# Tuning a minibinder against a DUF1871 family protein

The target is a DUF1871 family protein from Sphingomonadaceae.

Target sequence: MTELDAIKMLLWKEWDPIGVNDDPNASGEYDAYAEQLYGMLSRGADDDELARHLSWCVTALIGLGADDAHSSSIARKAVAIHLCHARK

Starting minibinder: SSEEIERFIRELEEYTRRVAEAIERGDEEALARLAREVIEVLDEIIERAPPEIAKLARFYRDNIERFPEQLDMIVKHARLVIAKQLRDLQ

Folding the sequences together gives this model.
Amino acid sequence: MTELDAIKMLLWKEWDPIGVNDDPNASGEYDAYAEQLYGMLSRGADDDELARHLSWCVTALIGLGADDAHSSSIARKAVAIHLCHARK
Amino acid sequence: SSEEIERFIRELEEYTRRVAEAIERGDEEALARLAREVIEVLDEIIERAPPEIAKLARFYRDNIERFPEQLDMIVKHARLVIAKQLRDLQ
């Protein structure tokens, strides 16, 4: 499984700010966000930067209230995925 | 009414497909027309929906004007978020 695929799965299964991950017809909804995180990680972004970006996406693009603790949790998991794949 | 808003949500679903097809073929004139048509649907929702839904529809309408290059993402979000919020009100 590629790093990008792992990030897509993380966002679909655990982030899901809209609450639609029980609908297989919405399965690609967060792929663009996963690509953004992947690019940020490749440039050396840390979990704080990723968390701020995720919270911004929820408020500025999706139009919902952000949950900063949730954004931080997801960001830390995304960093962990990156570090795991960097060892390969 | 709820039935009217559900009809507009189905229209947004159809626009998701049409916007994706226009992007794939690089049809900038079609994208401009689709943006105006989506704004008209969102304006109908703004006028007819409960305040919580109307606020979301206004948010997406404004984002189409500010970020027209993100039309495909905005329409997808509008359909999914408005539908979810409408269901949560019931």

All structures and outcomes here are computational predictions, and none has been tested in the lab.

## Trial 1: Leu56His and Gln85His

The starting design is our first baseline. Its Leu56, on helix 3, only grazes the target's Gly63, while Gln85, on helix 4, has no stable contact with the target. Both become histidine.

The pair is predicted to weaken binding, so it is dropped. His56 brushes the target's Gly63 and Leu64, and His85 makes no lasting contact. The interface changes too little to explain the loss.

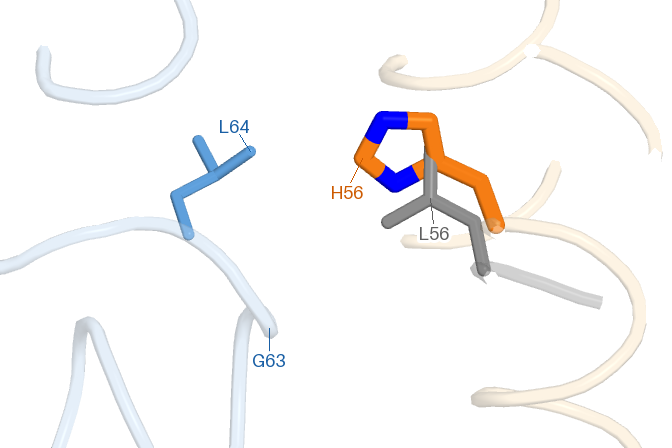
Leu56His near the target's Gly63 and Leu64, with the old side chain in gray, the new one in orange and target residues in blue. Only one of the repeated predictions is pictured each time, with dashes for its possible hydrogen bonds; the text follows the consensus of the predictions, so the two can differ.

## Trial 2: Lys84Tyr

The binder's Lys84, on helix 4, rests against Gly19 in a target loop. This mutation swaps its flexible, charged chain for an aromatic ring.

The design ranks worse. Tyr84 lies against the target's Val20 and hydrogen-bonds to Asp23, and the binder's Leu80 also reaches Val20. However, the Gly19 contact disappears, as does the one between the binder's Met73 and the target's Tyr33. A rigid ring may follow this loop less well than lysine, even with a new hydrogen bond.

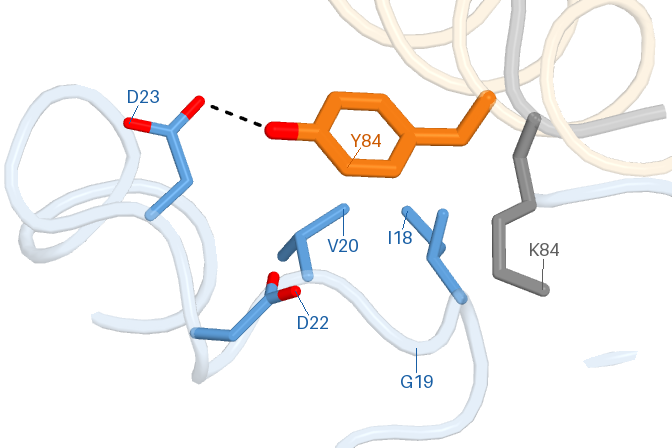
Lys84Tyr beside the target's Ile18, Gly19, Val20, Asp22 and Asp23.

## Trial 3: Gln70Ala and Val81Leu

Gln70 sits in a binder loop, just within reach of the target's Leu61. Val81, on helix 4, nestles against the target's Ile18 and Leu64. The first shrinks and the second grows.

Predicted affinity is far lower, and the binder has no reliable placement on the target. Leucine may crowd a space that valine already fills, though either mutation could be responsible.

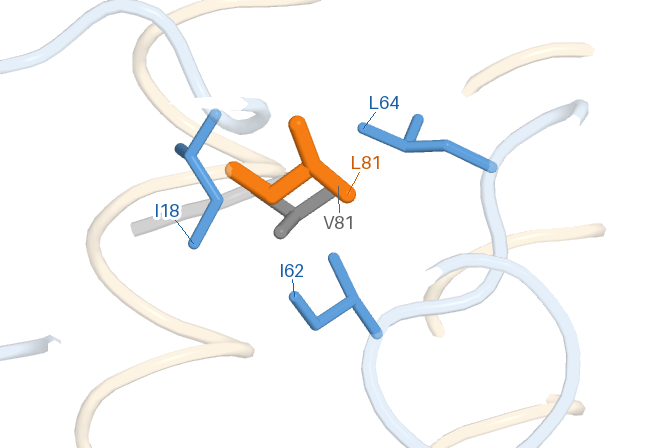
Val81Leu with the target's Ile18, Ile62 and Leu64.

## Trial 4: Phe59Met and His77Asn

Phe59, on binder helix 3, covers the target stretch from Ala60 to Gly63. His77, on helix 4, hydrogen-bonds to the target's Glu29, Tyr33 and Leu61 backbone, and presses against Tyr33, Leu61 and Ile62.

The predicted effect is negative. Met59 keeps only Gly63, and Asn77 only the hydrogen bond to Tyr33. The binder's Leu56 settles onto Gly63, while its Lys84 leaves Gly19. Giving up both rings probably leaves too much surface uncovered, but the cost cannot be divided between them.

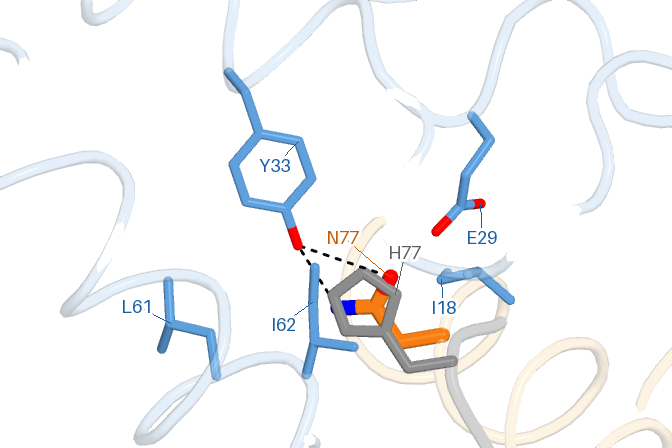
His77Asn among the target's Ile18, Glu29, Tyr33, Leu61 and Ile62.

## Trial 5: Phe59Met, Leu80Val and Gln85Met

The binder's Phe59, which spans the target's Ala60 to Gly63, again becomes methionine. On helix 4, valine replaces Leu80, which touches the target's Ile18, Ala26 and Glu29, and methionine replaces the noncontacting Gln85.

This combination ranks worse, and its bound position is too uncertain to read contacts from. Losing a broad ring at 59 or some reach at 80 could each loosen the fit.

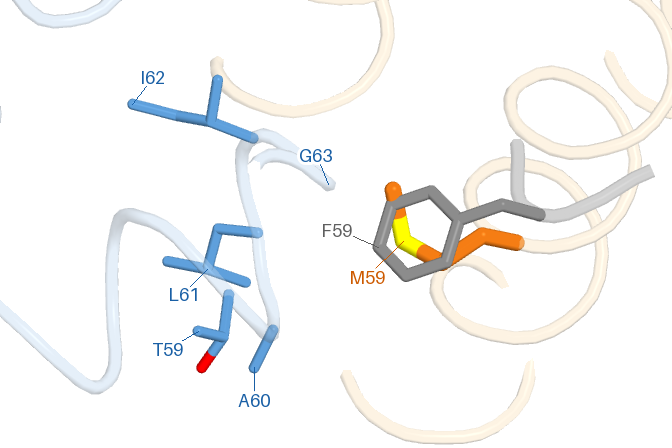
Phe59Met against the target stretch from Thr59 to Gly63.

## Trial 6: Ile45Val

Ile45 lies on binder helix 2 and has no persistent contact with the target. Valine shortens it by one carbon.

Predicted affinity is essentially unchanged, so the baseline stays. Val45 is also off the interface, which probably explains the tolerance. Elsewhere, the binder's Met73 slips off the target's Tyr33 and His77 loses its packing with Leu61, at no apparent cost.

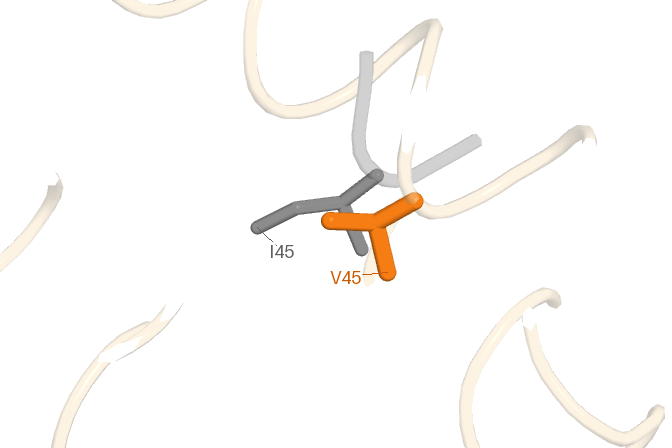
Ile45Val, with no target residue close enough to draw.

## Trial 7: Gln70Ile, Met73Val and Val81Ala

The binder's Gln70 skims the target's Leu61, Met73 on helix 4 leans on Tyr33, and Val81 meets Ile18 and Leu64. The loop position turns hydrophobic, and both helix positions get smaller.

Together they are predicted to weaken binding greatly, and no convincing complex emerges. The shorter side chains may leave gaps against the target, though no single mutation can be blamed.

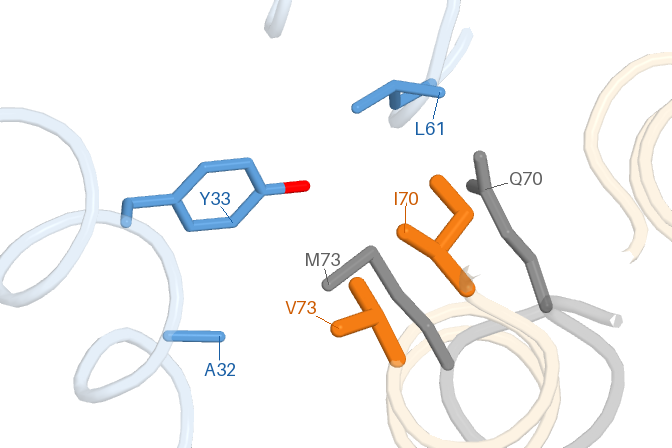
Met73Val and Gln70Ile near the target's Ala32, Tyr33 and Leu61.

## Trial 8: Tyr60Phe, Leu80Ile and Val81Ile

Tyr60, on binder helix 3, lies against the target's Ile62 and hydrogen-bonds to its backbone. The binder's Leu80 and Val81 flank the target's Ile18. All three substitutions are chemically conservative.

The design ranks far worse, with no trustworthy binding mode. Phenylalanine lacks tyrosine's hydrogen-bonding hydroxyl, and the isoleucines reshape the surface facing Ile18. Any of these could matter in a tight fit.

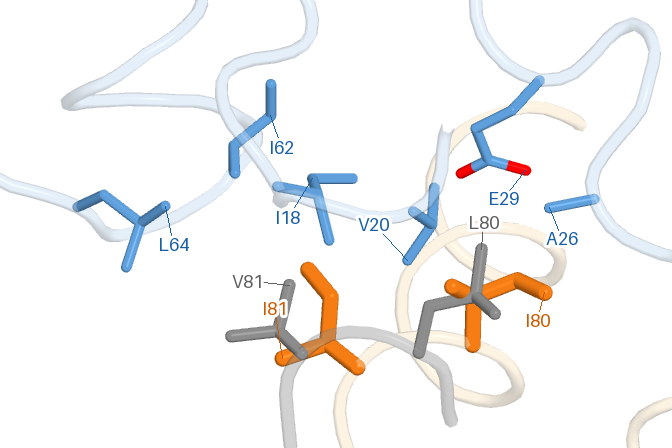
Leu80Ile and Val81Ile facing the target's Ile18, Val20, Ala26, Glu29, Ile62 and Leu64.

## Trial 9: Tyr60Leu and Lys84Ser

Here the binder trades Tyr60, which bonds to the backbone of the target's Ile62, and Lys84, which rests on Gly19, for shorter residues.

Predicted affinity is lower. Leu60 only brushes the target's Leu61 to Gly63, while Ser84 finds a hydrogen bond to the Ile18 backbone. The binder's Leu56, Phe59 and Phe67 pick up the target's Gly63, Thr59 and Trp56, respectively, but Phe59 and His77 both let go of Leu61. The new contacts seem a poor exchange for the old ones.

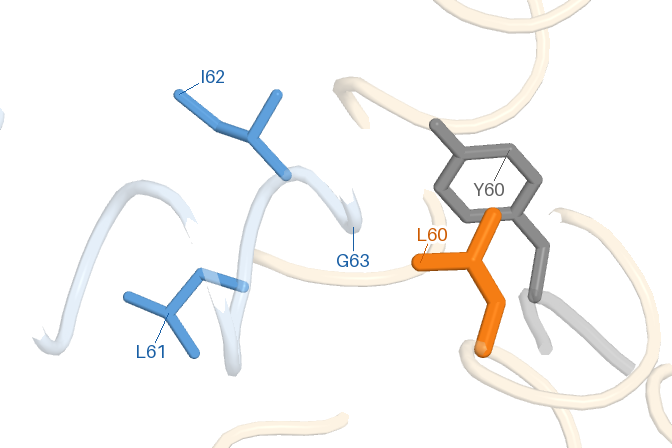
Tyr60Leu next to the target's Leu61, Ile62 and Gly63.

## Trial 10: Leu80Phe

The binder's Leu80 touches the target's Ile18, Ala26 and Glu29. Phenylalanine keeps the position hydrophobic but makes it larger and flatter.

This mutation is predicted to strengthen binding, and it enters the baseline. Phe80 leaves Ile18 and lies across Asn25, Ala26 and Glu29. The binder's His77 now also packs against Glu29, while giving up its contacts with Leu61. The ring may suit this patch of the target in the current arrangement, although the shift at His77 could contribute too.

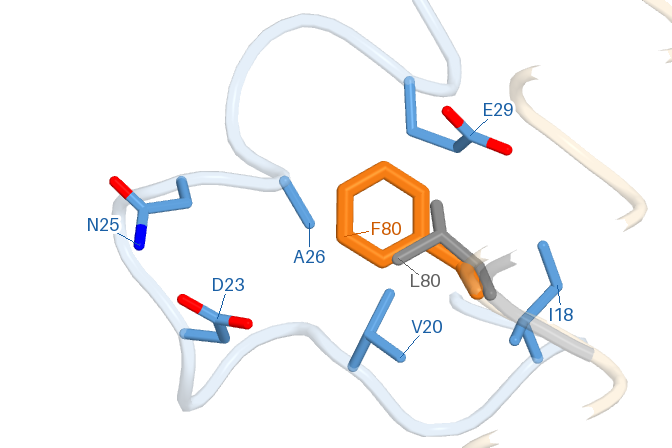
Leu80Phe with the target's Ile18, Val20, Asp23, Asn25, Ala26 and Glu29.

## Trial 11: Gln70Asn

Gln70, in the binder loop, still makes only glancing contact with the target's Leu61. Asparagine offers the same amide on a shorter arm.

The design ranks about the same, and the baseline keeps glutamine. Asn70 has no consistent contact with the target, suggesting that the light touch on Leu61 contributes little.

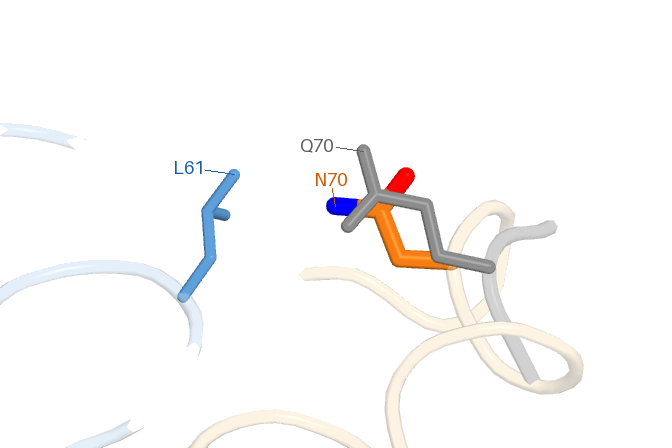
Gln70Asn near the target's Leu61.

## Trial 12: Ile74Trp and His77Asn

Ile74, on binder helix 4, makes no regular contact with the target. One turn along, His77 now hydrogen-bonds to the target's Glu29 and Tyr33 and presses against both, as well as Ile62.

The predicted effect is strongly positive, and both mutations join the baseline. Trp74 reaches the target's Leu61, while Asn77 hydrogen-bonds to Tyr33 and the Leu61 backbone. The binder's Lys76 comes to rest on Glu29, and its Asn63 loses a hydrogen bond to the target's Ala60 backbone.

Tryptophan plausibly covers the hydrophobic leucine while the compact asparagine satisfies polar groups nearby. His77Asn was also part of the lower-ranked trial 4, so its value may depend on its neighbors. Neither mutation has been tried alone.

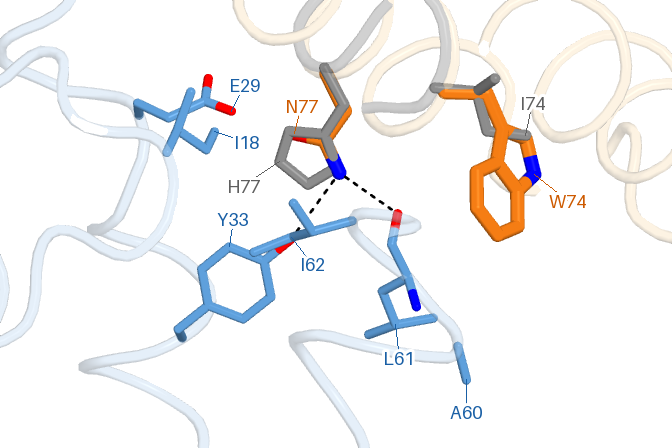
His77Asn and Ile74Trp with the target's Ile18, Glu29, Tyr33, Ala60, Leu61 and Ile62.

## Trial 13: Leu56Met and Phe59Val

On binder helix 3, Leu56 lightly touches the target's Gly63 and Leu64, and Phe59 still covers Ala60 to Gly63. They become methionine and valine.

Predicted affinity is much lower, and the docking becomes uncertain. Valine probably cannot span what the ring did. That would fit the earlier losses with Met59, although position 59 never changes on its own.

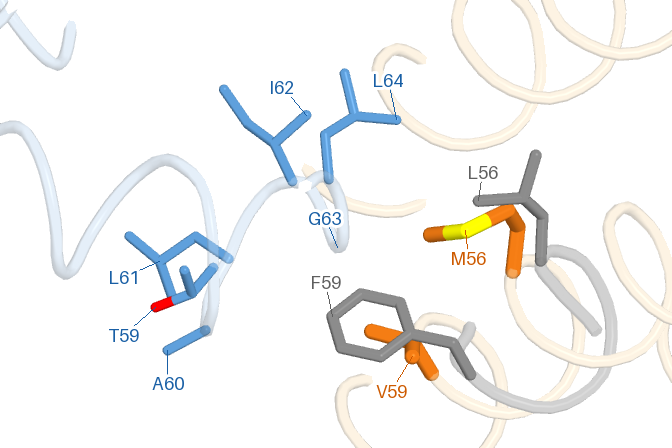
Phe59Val and Leu56Met along the target stretch from Thr59 to Leu64.

## Trial 14: Val81Arg

The binder's Val81 sits against the target's Ile18 and Leu64. Arginine puts a long, positively charged side chain in its place.

On its own, this mutation is predicted to weaken binding severely, leaving no dependable model of the complex. Bulk and charge are both likely unwelcome between these hydrophobic residues. Designs carrying leucine, alanine or isoleucine here also fared badly, alongside other mutations, which suggests a close match to valine's size and shape.

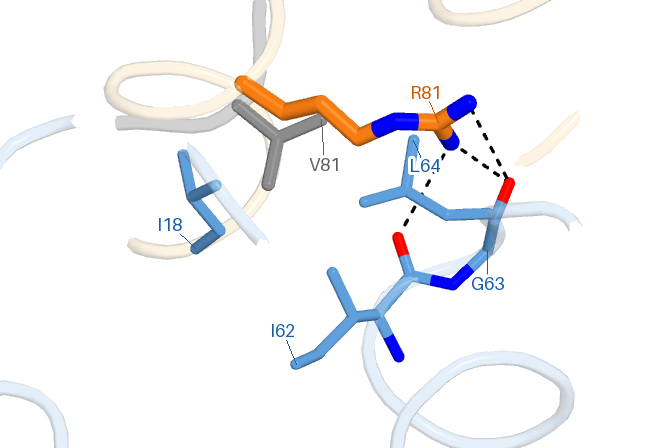
Val81Arg beside the target's Ile18, Ile62, Gly63 and Leu64.

## Trial 15: Phe80Leu, Gln85Met and Leu86Phe

The binder's Phe80, lying on the target's Asn25, Ala26 and Glu29, reverts to leucine. Farther along helix 4, Gln85 and Leu86 also change, and neither has a stable target contact.

The trio ranks better and becomes the baseline. Leu80 touches Ile18 and Glu29, while Met85 and Phe86 stay off the interface. The contacts do not readily explain the gain, since the opposite swap at 80 helped in trial 10. Leucine may fit better now that Trp74 and Asn77 are present, or the other two mutations may help through the binder's own structure.

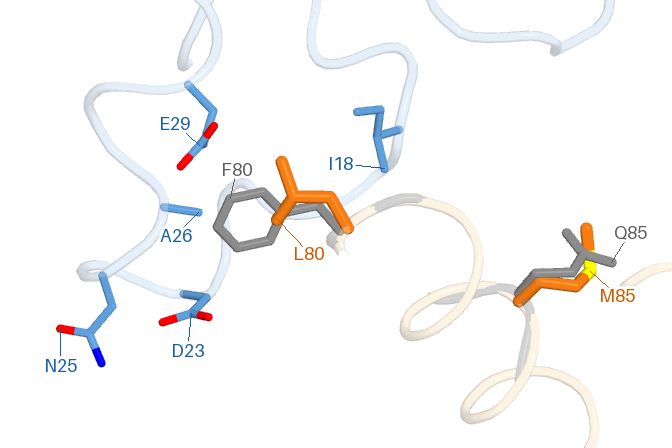
Phe80Leu and Gln85Met, shown with the target's Ile18, Asp23, Asn25, Ala26 and Glu29.

## Trial 16: Tyr60Trp and Leu80Glu

The binder's Tyr60 hydrogen-bonds to the backbone of the target's Ile62, and Leu80 contacts Ile18 and Glu29. One gets a larger ring, the other a negative charge.

The predicted effect is strongly negative, and the binder finds no credible position. Glu80 would likely sit uneasily between a hydrophobic residue and another acid, and Trp60 lacks the tyrosine hydroxyl. Either could account for the drop.

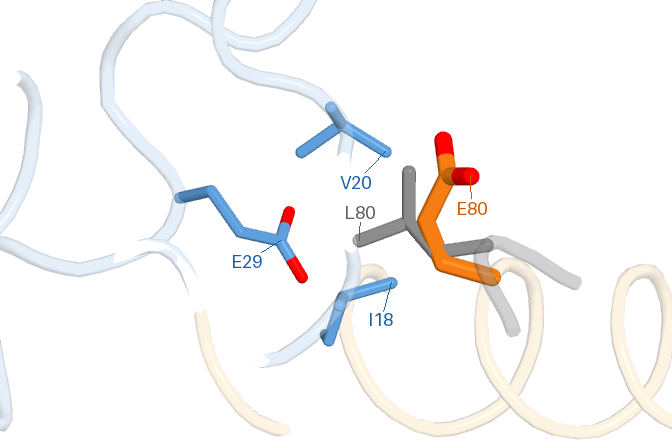
Leu80Glu facing the target's Ile18, Val20 and Glu29.

## Trial 17: Lys84Leu

In the current baseline, the binder's Lys84 stretches along the target's Ile18, Gly19 and Val20. Leucine is shorter, branched and uncharged.

The design ranks far worse, so lysine stays. Leu84 holds on to Ile18 alone. Together with the tyrosine and serine trials, this suggests that a long, flexible chain follows the loop best. Lysine's charge may help too, though it forms no salt bridge here.

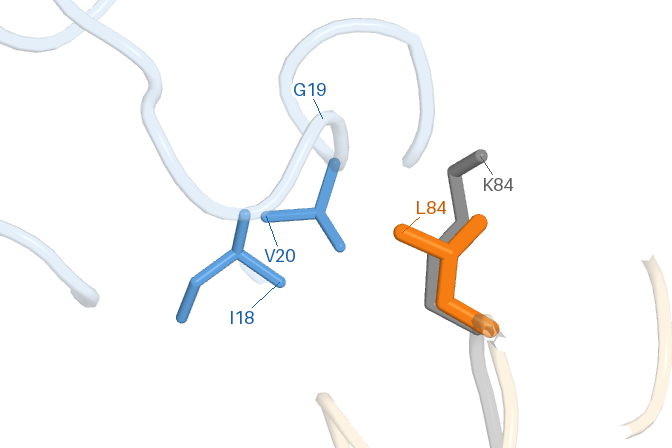
Lys84Leu against the target's Ile18, Gly19 and Val20.

## What the target wants

The best design is the one from trial 15, which differs from the start by Ile74Trp, His77Asn, Gln85Met and Leu86Phe. It ranks far better than the starting minibinder, and its interface is modelled with confidence.

Final sequence: SSEEIERFIRELEEYTRRVAEAIERGDEEALARLAREVIEVLDEIIERAPPEIAKLARFYRDNIERFPEQLDMWVKNARLVIAKMFRDLQ

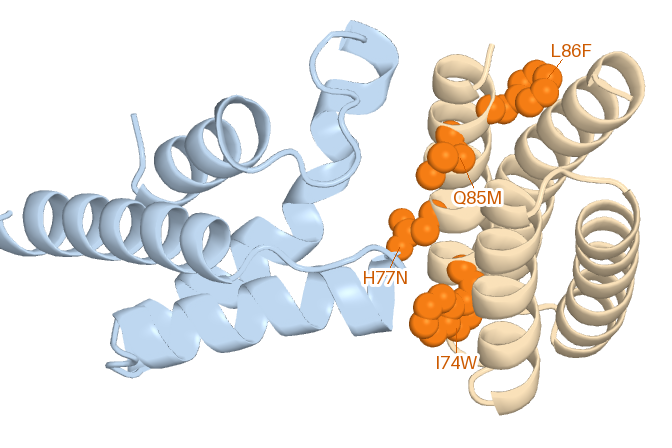
The final complex, with the target in pale blue, the binder in pale orange and side chains that differ from the start as orange spheres.

On binder helix 3, the predictions favor a broad aromatic ring at 59 to cover the target's Ala60 to Gly63, and tyrosine at 60 to hydrogen-bond to the Ile62 backbone. Every design that replaces either ranks worse, though always with other mutations present.

On helix 4, they favor the large, hydrophobic Trp74 paired with the small, polar Asn77. Trp74 and Met73 cover the target's Leu61, Asn77 bonds to Tyr33 and the Leu61 backbone, and Lys76 forms a salt bridge with Glu29. Farther along, position 80 suits leucine or phenylalanine, depending on the rest of the design. Position 81 suits a compact valine against the target's Ile18 and Leu64, and 84 a long, flexible lysine along Ile18 to Val20.

The clearest predicted penalties come from arginine at 81 and from leucine or tyrosine at 84, each tried alone. The combined trials also argue against other substitutions at 81, against valine, isoleucine or glutamate at 80, and against removing the ring at 59 or the hydroxyl at 60.